Researcher: The surface this nanobody covers is a patch of helix, strand and adjoining loops on a YlxR domain-containing protein from Corynebacterium.

The target sequence is: MSKGMNPVRTCIATHKRFDDAHLLRMVIDPNDHHRILADPGRGLPGRGAWITPELSALEKALQRRAFARAFKTSRKLDAGHVRTYLEARAASPTRECKEDRH

The starting nanobody is: EVQLVESGGGLVQPGGSLRLSCAASGRTSSIVEMAWYRQAPGKGRELVAGIYSGGIIVYADSVKGRFTISRDNAKNTLYLQMNSLRPEDTAVYYCAAVAPPPGSSSSRPYPWEFYWGQGTLVTVSS

A model of the two together, with the target as the first chain:
């Protein structure tokens, strides 16, 4: 019997469903309710929202005000922390001659 | 790739203090998050404290006011100062780092890569 049943989540930017292993979890910062934290470690408390881990998905979510809907709040939310994570991912070297895979 | 080596664990009496260290090496400039997790016997691994991009620090409620996380960027070393230790703090403590995958490919949207140390045991007992 397979133990590989992963939760399926909806990306807030694209509305497509994915195995959550392929999505970035995000939460409201428990110490600053106006700030969204990226939670790749999945350890932060609170309501989670999920997004495809790409800058284009973040821009789409901002354009569509998807964060306010996902977190069910009228507060202005700062996604700068999430942007920083996604920019670091996008800036990774692309000239890998060998690919590490399991 | 990122390698993490923890140190500083040991046996300490309740009310005592320990300082954990985690030395990072390899692709350290790519690291976007570092954190301490712990796992007590029979329990899942839980976040203790993390340092996130922008200098944001988050503590688990159970350790707030007793533990202090810090990072020495020049040494690529993460610290956890643990004061006022209690028996329920007994666990294996793991250093974790998060970085984007090396050699990114546009056809491969996959999650962040997690790197874990081997863990250091902290026992709080009389």
């Amino acid at each position: 019997m397979s133990k590989g049943m992963n939760p399926v989540r909806t990306c807030i930017a694209t509305h497509k469903r994915f195995d959550d292993a392929h999505l970035l979890r995000m939460v409201i910062d428990p110490n600053d309710h106006h700030r969204i934290l990226a939670d790749p470690g999945r350890g932060l408390p609170g309501r989670g929202a999920w997004i495809t881990p790409e800058l284009s998905a973040l821009e789409k979510a901002l354009q569509r005000r998807a964060f306010a809907r996902a977190f069910k709040t009228s507060r202005k939310l700062d996604a700068g922390h999430v942007r920083t994570y996604l920019e670091a991912r996008a800036a990774s070297p692309t000239r890998e001659c060998k690919e590490d895979r399991h | 790739e990122v390698q993490l080596v923890e140190s500083g664990g040991g046996l300490v009496q309740p009310g005592g203090s320990l300082r954990l260290s985690c030395a990072a090496s390899g692709r350290t400039s790519s690291i976007v998050e570092m954190a301490w997790y712990r796992q007590a016997p029979g329990k899942g691994r839980e976040l203790v404290a993390g340092i996130y991009s922008g200098g944001i620090i988050v503590y688990a409620d159970s350790v707030k006011g007793r533990f202090t996380i810090s990072r020495d960027n020049a040494k690529n070393t993460l610290y956890l100062q643990m004061n006022s230790l209690r028996p329920e703090d007994t666990a294996v403590y793991y250093c974790a780092a998060v970085a984007p995958p090396p050699g990114s490919s546009s056809s491969r949207p996959y999650p962040w890569e997690f790197y874990w140390g081997q863990g250091t045991l902290v026992t709080v007992s009389s």

Modeller: All structures and binding effects here are computed predictions, not measurements. Numbering runs sequentially along each chain, without an antibody scheme.

Researcher: What does W112Y do in the binder's CDR3?

Modeller: W112 rests against the target's L24, P40, Y85 and R89. With tyrosine, predicted affinity is lower. No reliable pose emerges, but the smaller ring may be unable to span those residues.

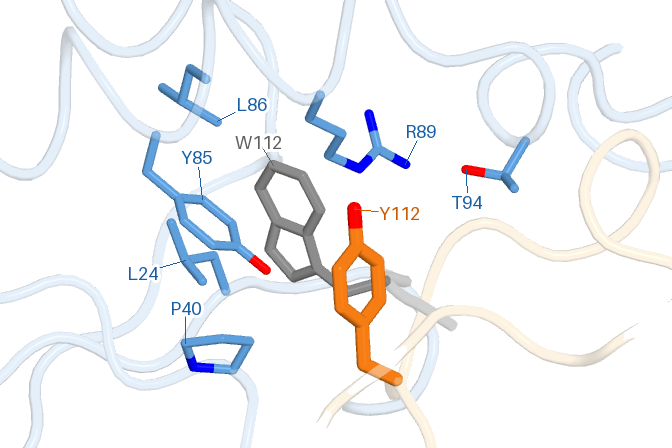
W112Y beside target P40, Y85 and R89, with the old side chain gray, the new one orange and target residues blue. Here and below, any dashes link polar atoms that lie close in one sampled model; only those that persist from model to model count as bonds in the text.

Researcher: And I57T+S104M+P109N?

Modeller: I57 in CDR2 grazes target N31, while in CDR3, S104 brushes target T94 and P109 brushes H22 and R89. Predicted affinity is lower than at the start. The binder's placement is uncertain, and those faint contacts don't explain the loss.

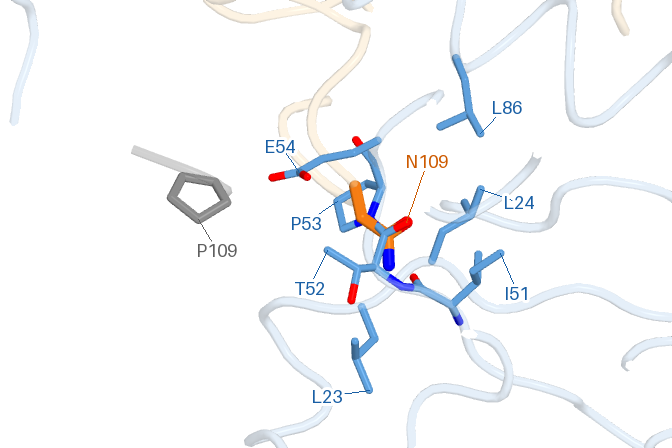
P109N overlaid on the earlier pose, with target L23, L24 and P53.

Researcher: What about Y52R in CDR2?

Modeller: Y52 lies against target L44. The swap gives lower predicted affinity and no dependable pose. A flexible, charged side chain is probably a poorer partner for leucine than an aromatic ring.

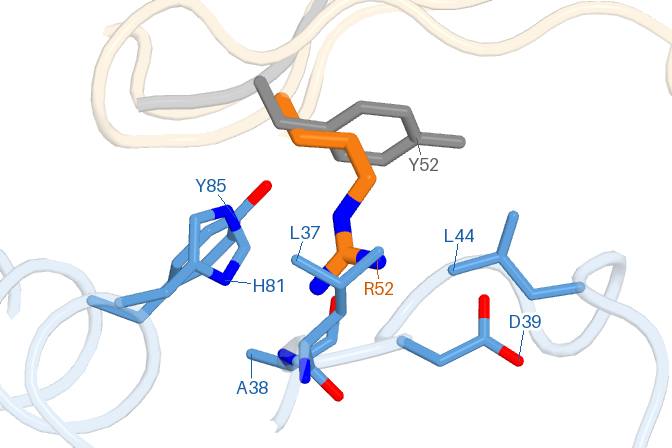
Y52R overlaid on the earlier pose, near target L37, L44 and H81.

Researcher: How does Y52K+I57L+F114V fare?

Modeller: Besides the two CDR2 residues facing target L44 and N31, this changes F114 in CDR3, which covers target P40 and G41. Predicted affinity is lower, so the start remains the working design. The complex is uncertain; removing two aromatic rings may cost packing, but no swap can be singled out.

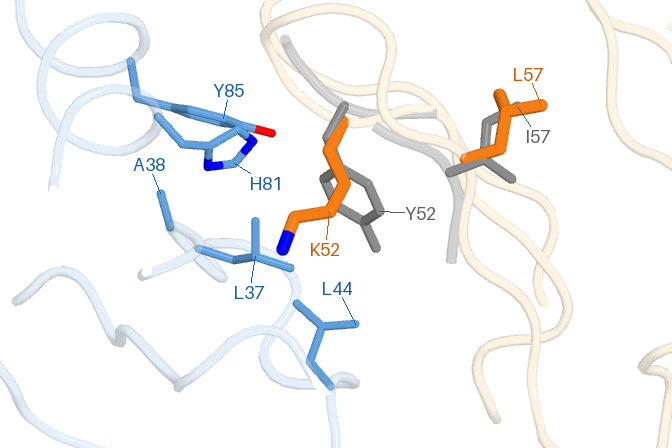
Y52K+I57L overlaid on the earlier pose, with target L37, L44 and H81.

Researcher: What happens with S53I?

Modeller: S53, in CDR2, touches Y85 on a target helix. Predicted affinity is higher, and this becomes the working design. I53 meets both T84 and Y85, and its backbone hydrogen-bonds to target H81. The larger, nonpolar side chain probably fits the helix surface more closely. Elsewhere, binder Y110 gains contact with target R42, and binder P111 forms a backbone hydrogen bond to target R89.

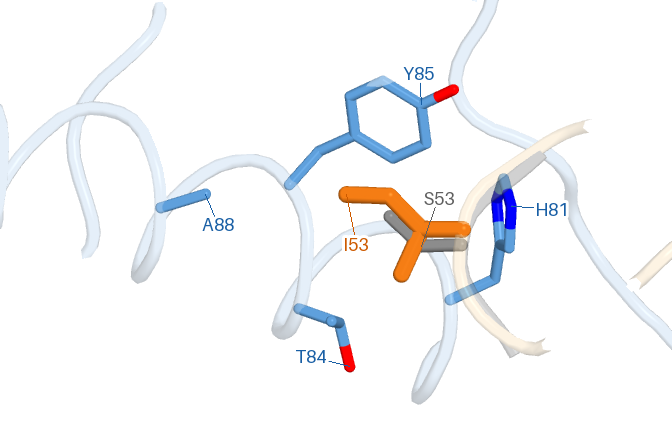
S53I beside target H81, T84 and Y85.

Researcher: And Y52R with I53 in place?

Modeller: Y52 still leans on target L44. This time predicted affinity is much lower, with no trustworthy pose. Arginine has now lost in two backgrounds, suggesting that it suits this site poorly.

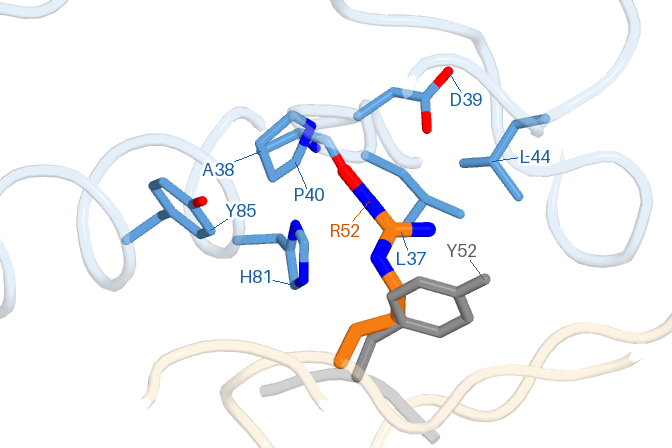
Y52R among target L37, D39, L44 and H81.

Researcher: What does I53P do?

Modeller: It replaces the isoleucine that contacts target T84 and Y85 and bonds to H81. Predicted affinity comes out lower. Proline keeps the backbone bond and touches H81 and Y85, but loses T84, perhaps because its ring cannot reach as far.

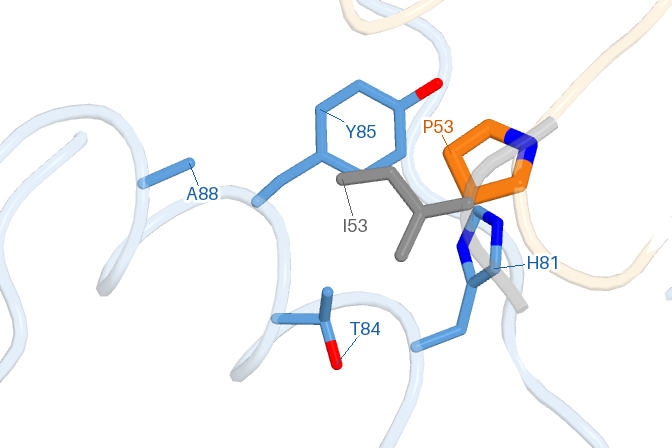
I53P beside target H81, T84 and Y85.

Researcher: How about Y52K+I56F+G103D?

Modeller: Y52 meets target L44, and I56 in CDR2 sits against target R35, L37 and H81. G103 in CDR3 shares a backbone-to-backbone hydrogen bond with target P93. Together the swaps give lower predicted affinity. K52 keeps L44, adds target L37 and H81, and bonds to the backbone of A38. However, F56 loses L37 and D103 has no lasting contact, and those losses may outweigh the gains.

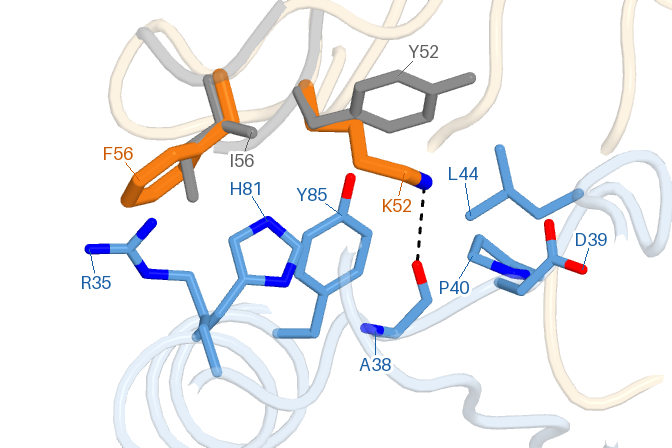
Y52K+I56F with target R35, A38, L44 and H81.

Researcher: And E33K+P101T?

Modeller: E33 in CDR1 touches target P40 and hydrogen-bonds to Y85, while P101 in CDR3 only skims target S92. Predicted affinity is far lower, and the binder cannot be placed reliably. Lysine cannot accept a hydrogen bond as glutamate does, which makes E33K the likelier cause, though it isn't isolated.

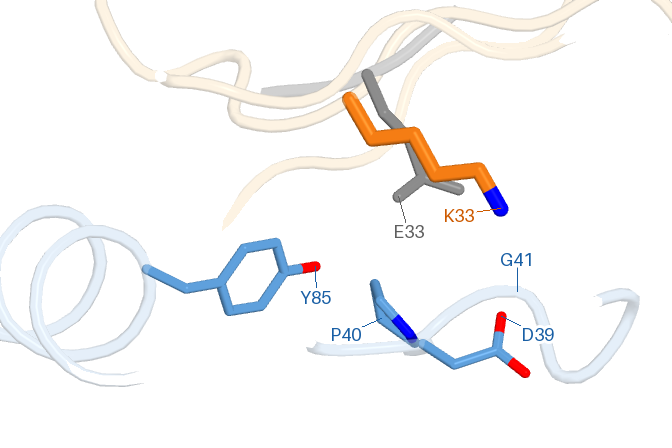
E33K near target D39, P40 and Y85.

Researcher: What about I57N alone?

Modeller: In the working design, the backbone of I57 hydrogen-bonds to target N31. Asparagine leaves predicted affinity lower. N57 only grazes N31, although binder Y52 gains target H81 and Y85, and binder P100 gains target S92. Isoleucine may help hold the local backbone in position.

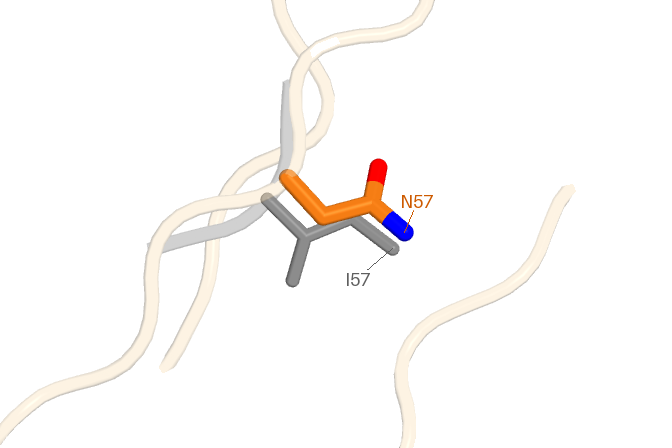
I57N, with no target residue close enough to be drawn.

Researcher: What comes of S105G+Y110R in CDR3?

Modeller: S105 has no stable partner, while Y110 touches target A21 and R42 and hydrogen-bonds to the latter. Predicted affinity is higher, so both swaps join I53 in the working design. G105 brushes target A90, the backbone of R110 bonds to target R89, and binder F114 loses target P40. Those contacts don't clearly explain the gain; the loop may simply settle more comfortably.

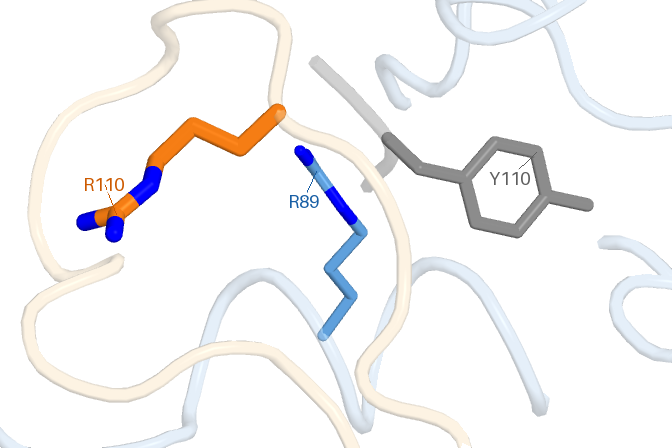
Y110R near target R89, with the old binder overlaid on the new pose.

Researcher: And R27D+G103T+S107H?

Modeller: R27 in CDR1 and S107 in CDR3 make no persistent contact, and G103 now just skims target P93 and T94. This design has lower predicted affinity. T103 sits more firmly against those two residues, D27 grazes target R95, H107 stays free, and binder F114 regains target P40. The contacts leave the loss unexplained.

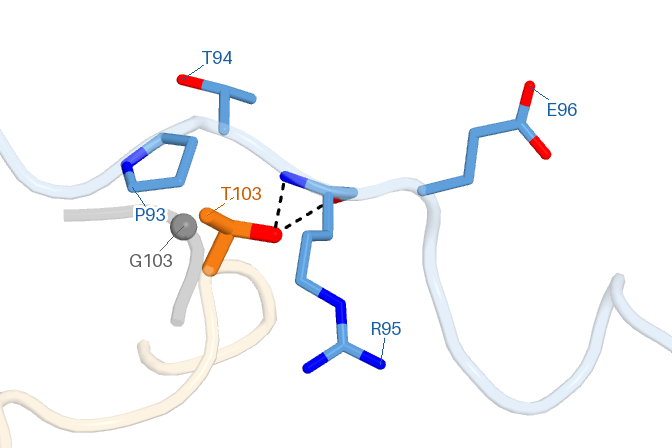
G103T beside target P93, T94 and R95.

Researcher: How does Y52M+I53V compare?

Modeller: Y52 covers target L44, while I53 meets target T84 and Y85 and bonds to H81. Predicted affinity is much lower. V53 keeps those contacts and also presses against H81, and binder F114 regains target P40, but M52 trades L44 for H81. Losing the ring against L44 is a plausible cause, though the shorter valine may contribute.

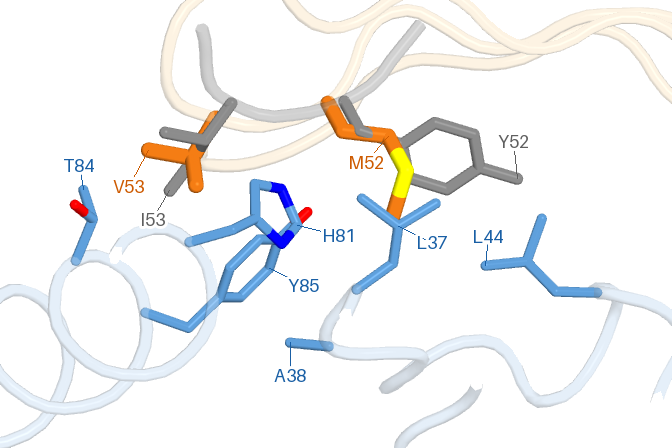
Y52M+I53V with target L44, H81, T84 and Y85.

Researcher: What about I53Q+S107G+F114Y?

Modeller: I53 sits on that same helix, S107 is free, and F114 touches target G41. Here too, predicted affinity is far lower. Q53 makes backbone hydrogen bonds to target H81 and Y85 but loses T84, and G107 stays free. Y114 covers target P40 and G41 and bonds to the P40 backbone. Binder E33 also bonds to the G41 backbone, and binder P101 reaches target R89. The extra bonds may not repay the cost of taking polar groups out of water.

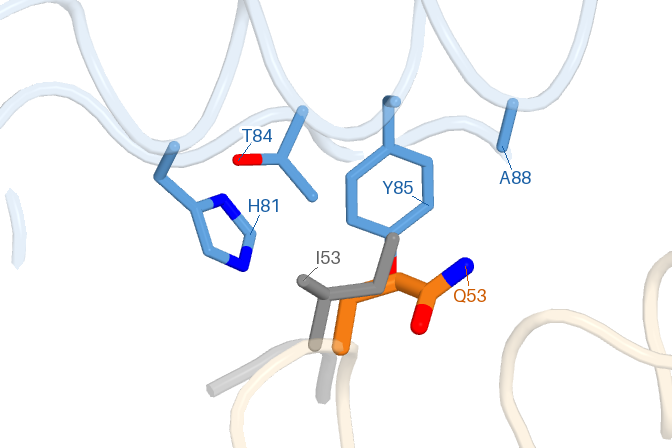
I53Q beside target H81, T84 and Y85.

Researcher: And V32I+I57Y+R110T?

Modeller: V32 in CDR1 rests on target Y85, I57 now only brushes target N31, and R110 has its backbone bond to target R89. The result is much lower predicted affinity. I32 and Y57 keep similar contacts, while T110 merely grazes R89. The lost bond may matter, as may extra bulk beside Y85, but the effects can't be separated.

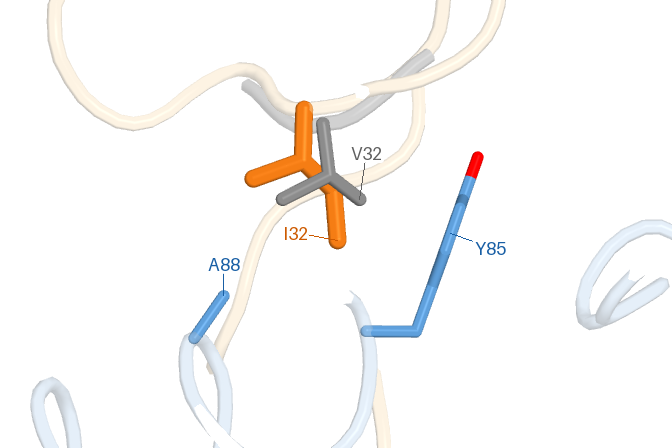
V32I near target Y85 and A88.

Researcher: What does V98Y+R108S+F114S do in CDR3?

Modeller: V98 touches target P40, F114 touches G41, and R108 skims target R89. Predicted affinity ends up far lower. The binder sits differently, with Y98 against G41 and neither serine engaged. Binder V32 loses target Y85, and E33 loses both P40 and its bond to Y85. Instead, binder E33 and Y52 engage target H81, and the backbone of binder Y59 bonds to target N31. Bulk at 98 and a missing ring at 114 may together unseat the interface.

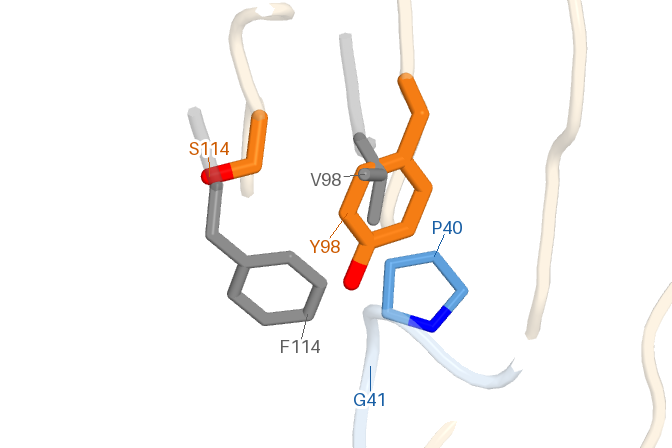
V98Y+F114S beside target P40 and G41.

Researcher: And P102S+R108N+P109A?

Modeller: In CDR3, P102 has no regular partner, while R108 and P109 lightly touch target R89. Predicted affinity is higher, and all three swaps enter the working design. S102 and N108 make no lasting contact, but the backbone of A109 hydrogen-bonds to target H22. Removing prolines frees the backbone and restores amide hydrogens, which may help the loop fit, though no single swap can take the credit.

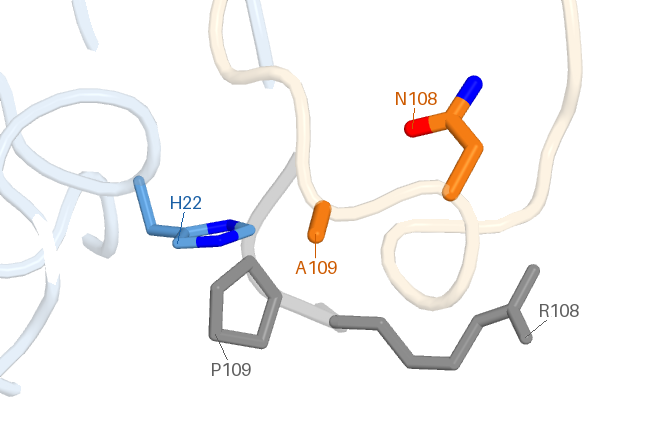
R108N+P109A near target H22, with the old binder overlaid on the new pose.

Researcher: Which design is best overall?

Modeller: The one carrying S53I+P102S+S105G+R108N+P109A+Y110R. Its predicted affinity is much higher than the start's, and its interface is modelled with confidence.

Its sequence is: EVQLVESGGGLVQPGGSLRLSCAASGRTSSIVEMAWYRQAPGKGRELVAGIYIGGIIVYADSVKGRFTISRDNAKNTLYLQMNSLRPEDTAVYYCAAVAPPSGSGSSNARPWEFYWGQGTLVTVSS

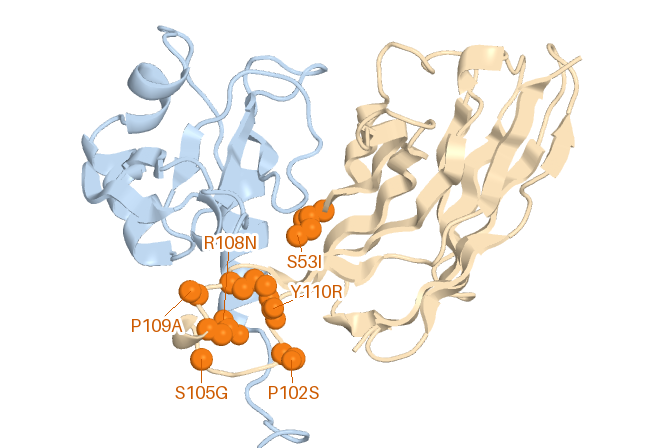
The whole final complex, with the target pale blue, the binder pale orange and side chains that differ from the start as orange spheres.

Researcher: So what does this target want from a binder?

Modeller: The predictions favor mostly nonpolar cover for the target's helix around Y85 and its loop from P40 to L44. On the helix, that means the binder's small V32, branched I53 and hydrogen-bond acceptor E33, with the broad ring of W112 bridging to P40. On the loop, it means compact V98 and aromatic F114 at target P40 and G41, and binder L47, Y52 and V58 around target L44. Binder I56 covers target R35, L37 and H81.

Single swaps support keeping Y52, I53, I57 and W112; the other preferences rest on contacts or combined swaps. The predictions also favor a CDR3 whose backbone reaches target H22 and R89, here through A109 and P111. They disfavor arginine at 52, serine or proline at 53, asparagine at 57 and a smaller ring at 112. Less certainly, they disfavor lysine at 33, and bulk at 98 paired with a small residue at 114. Added contacts alone are a poor guide, since several designs gain them and still have lower predicted affinity.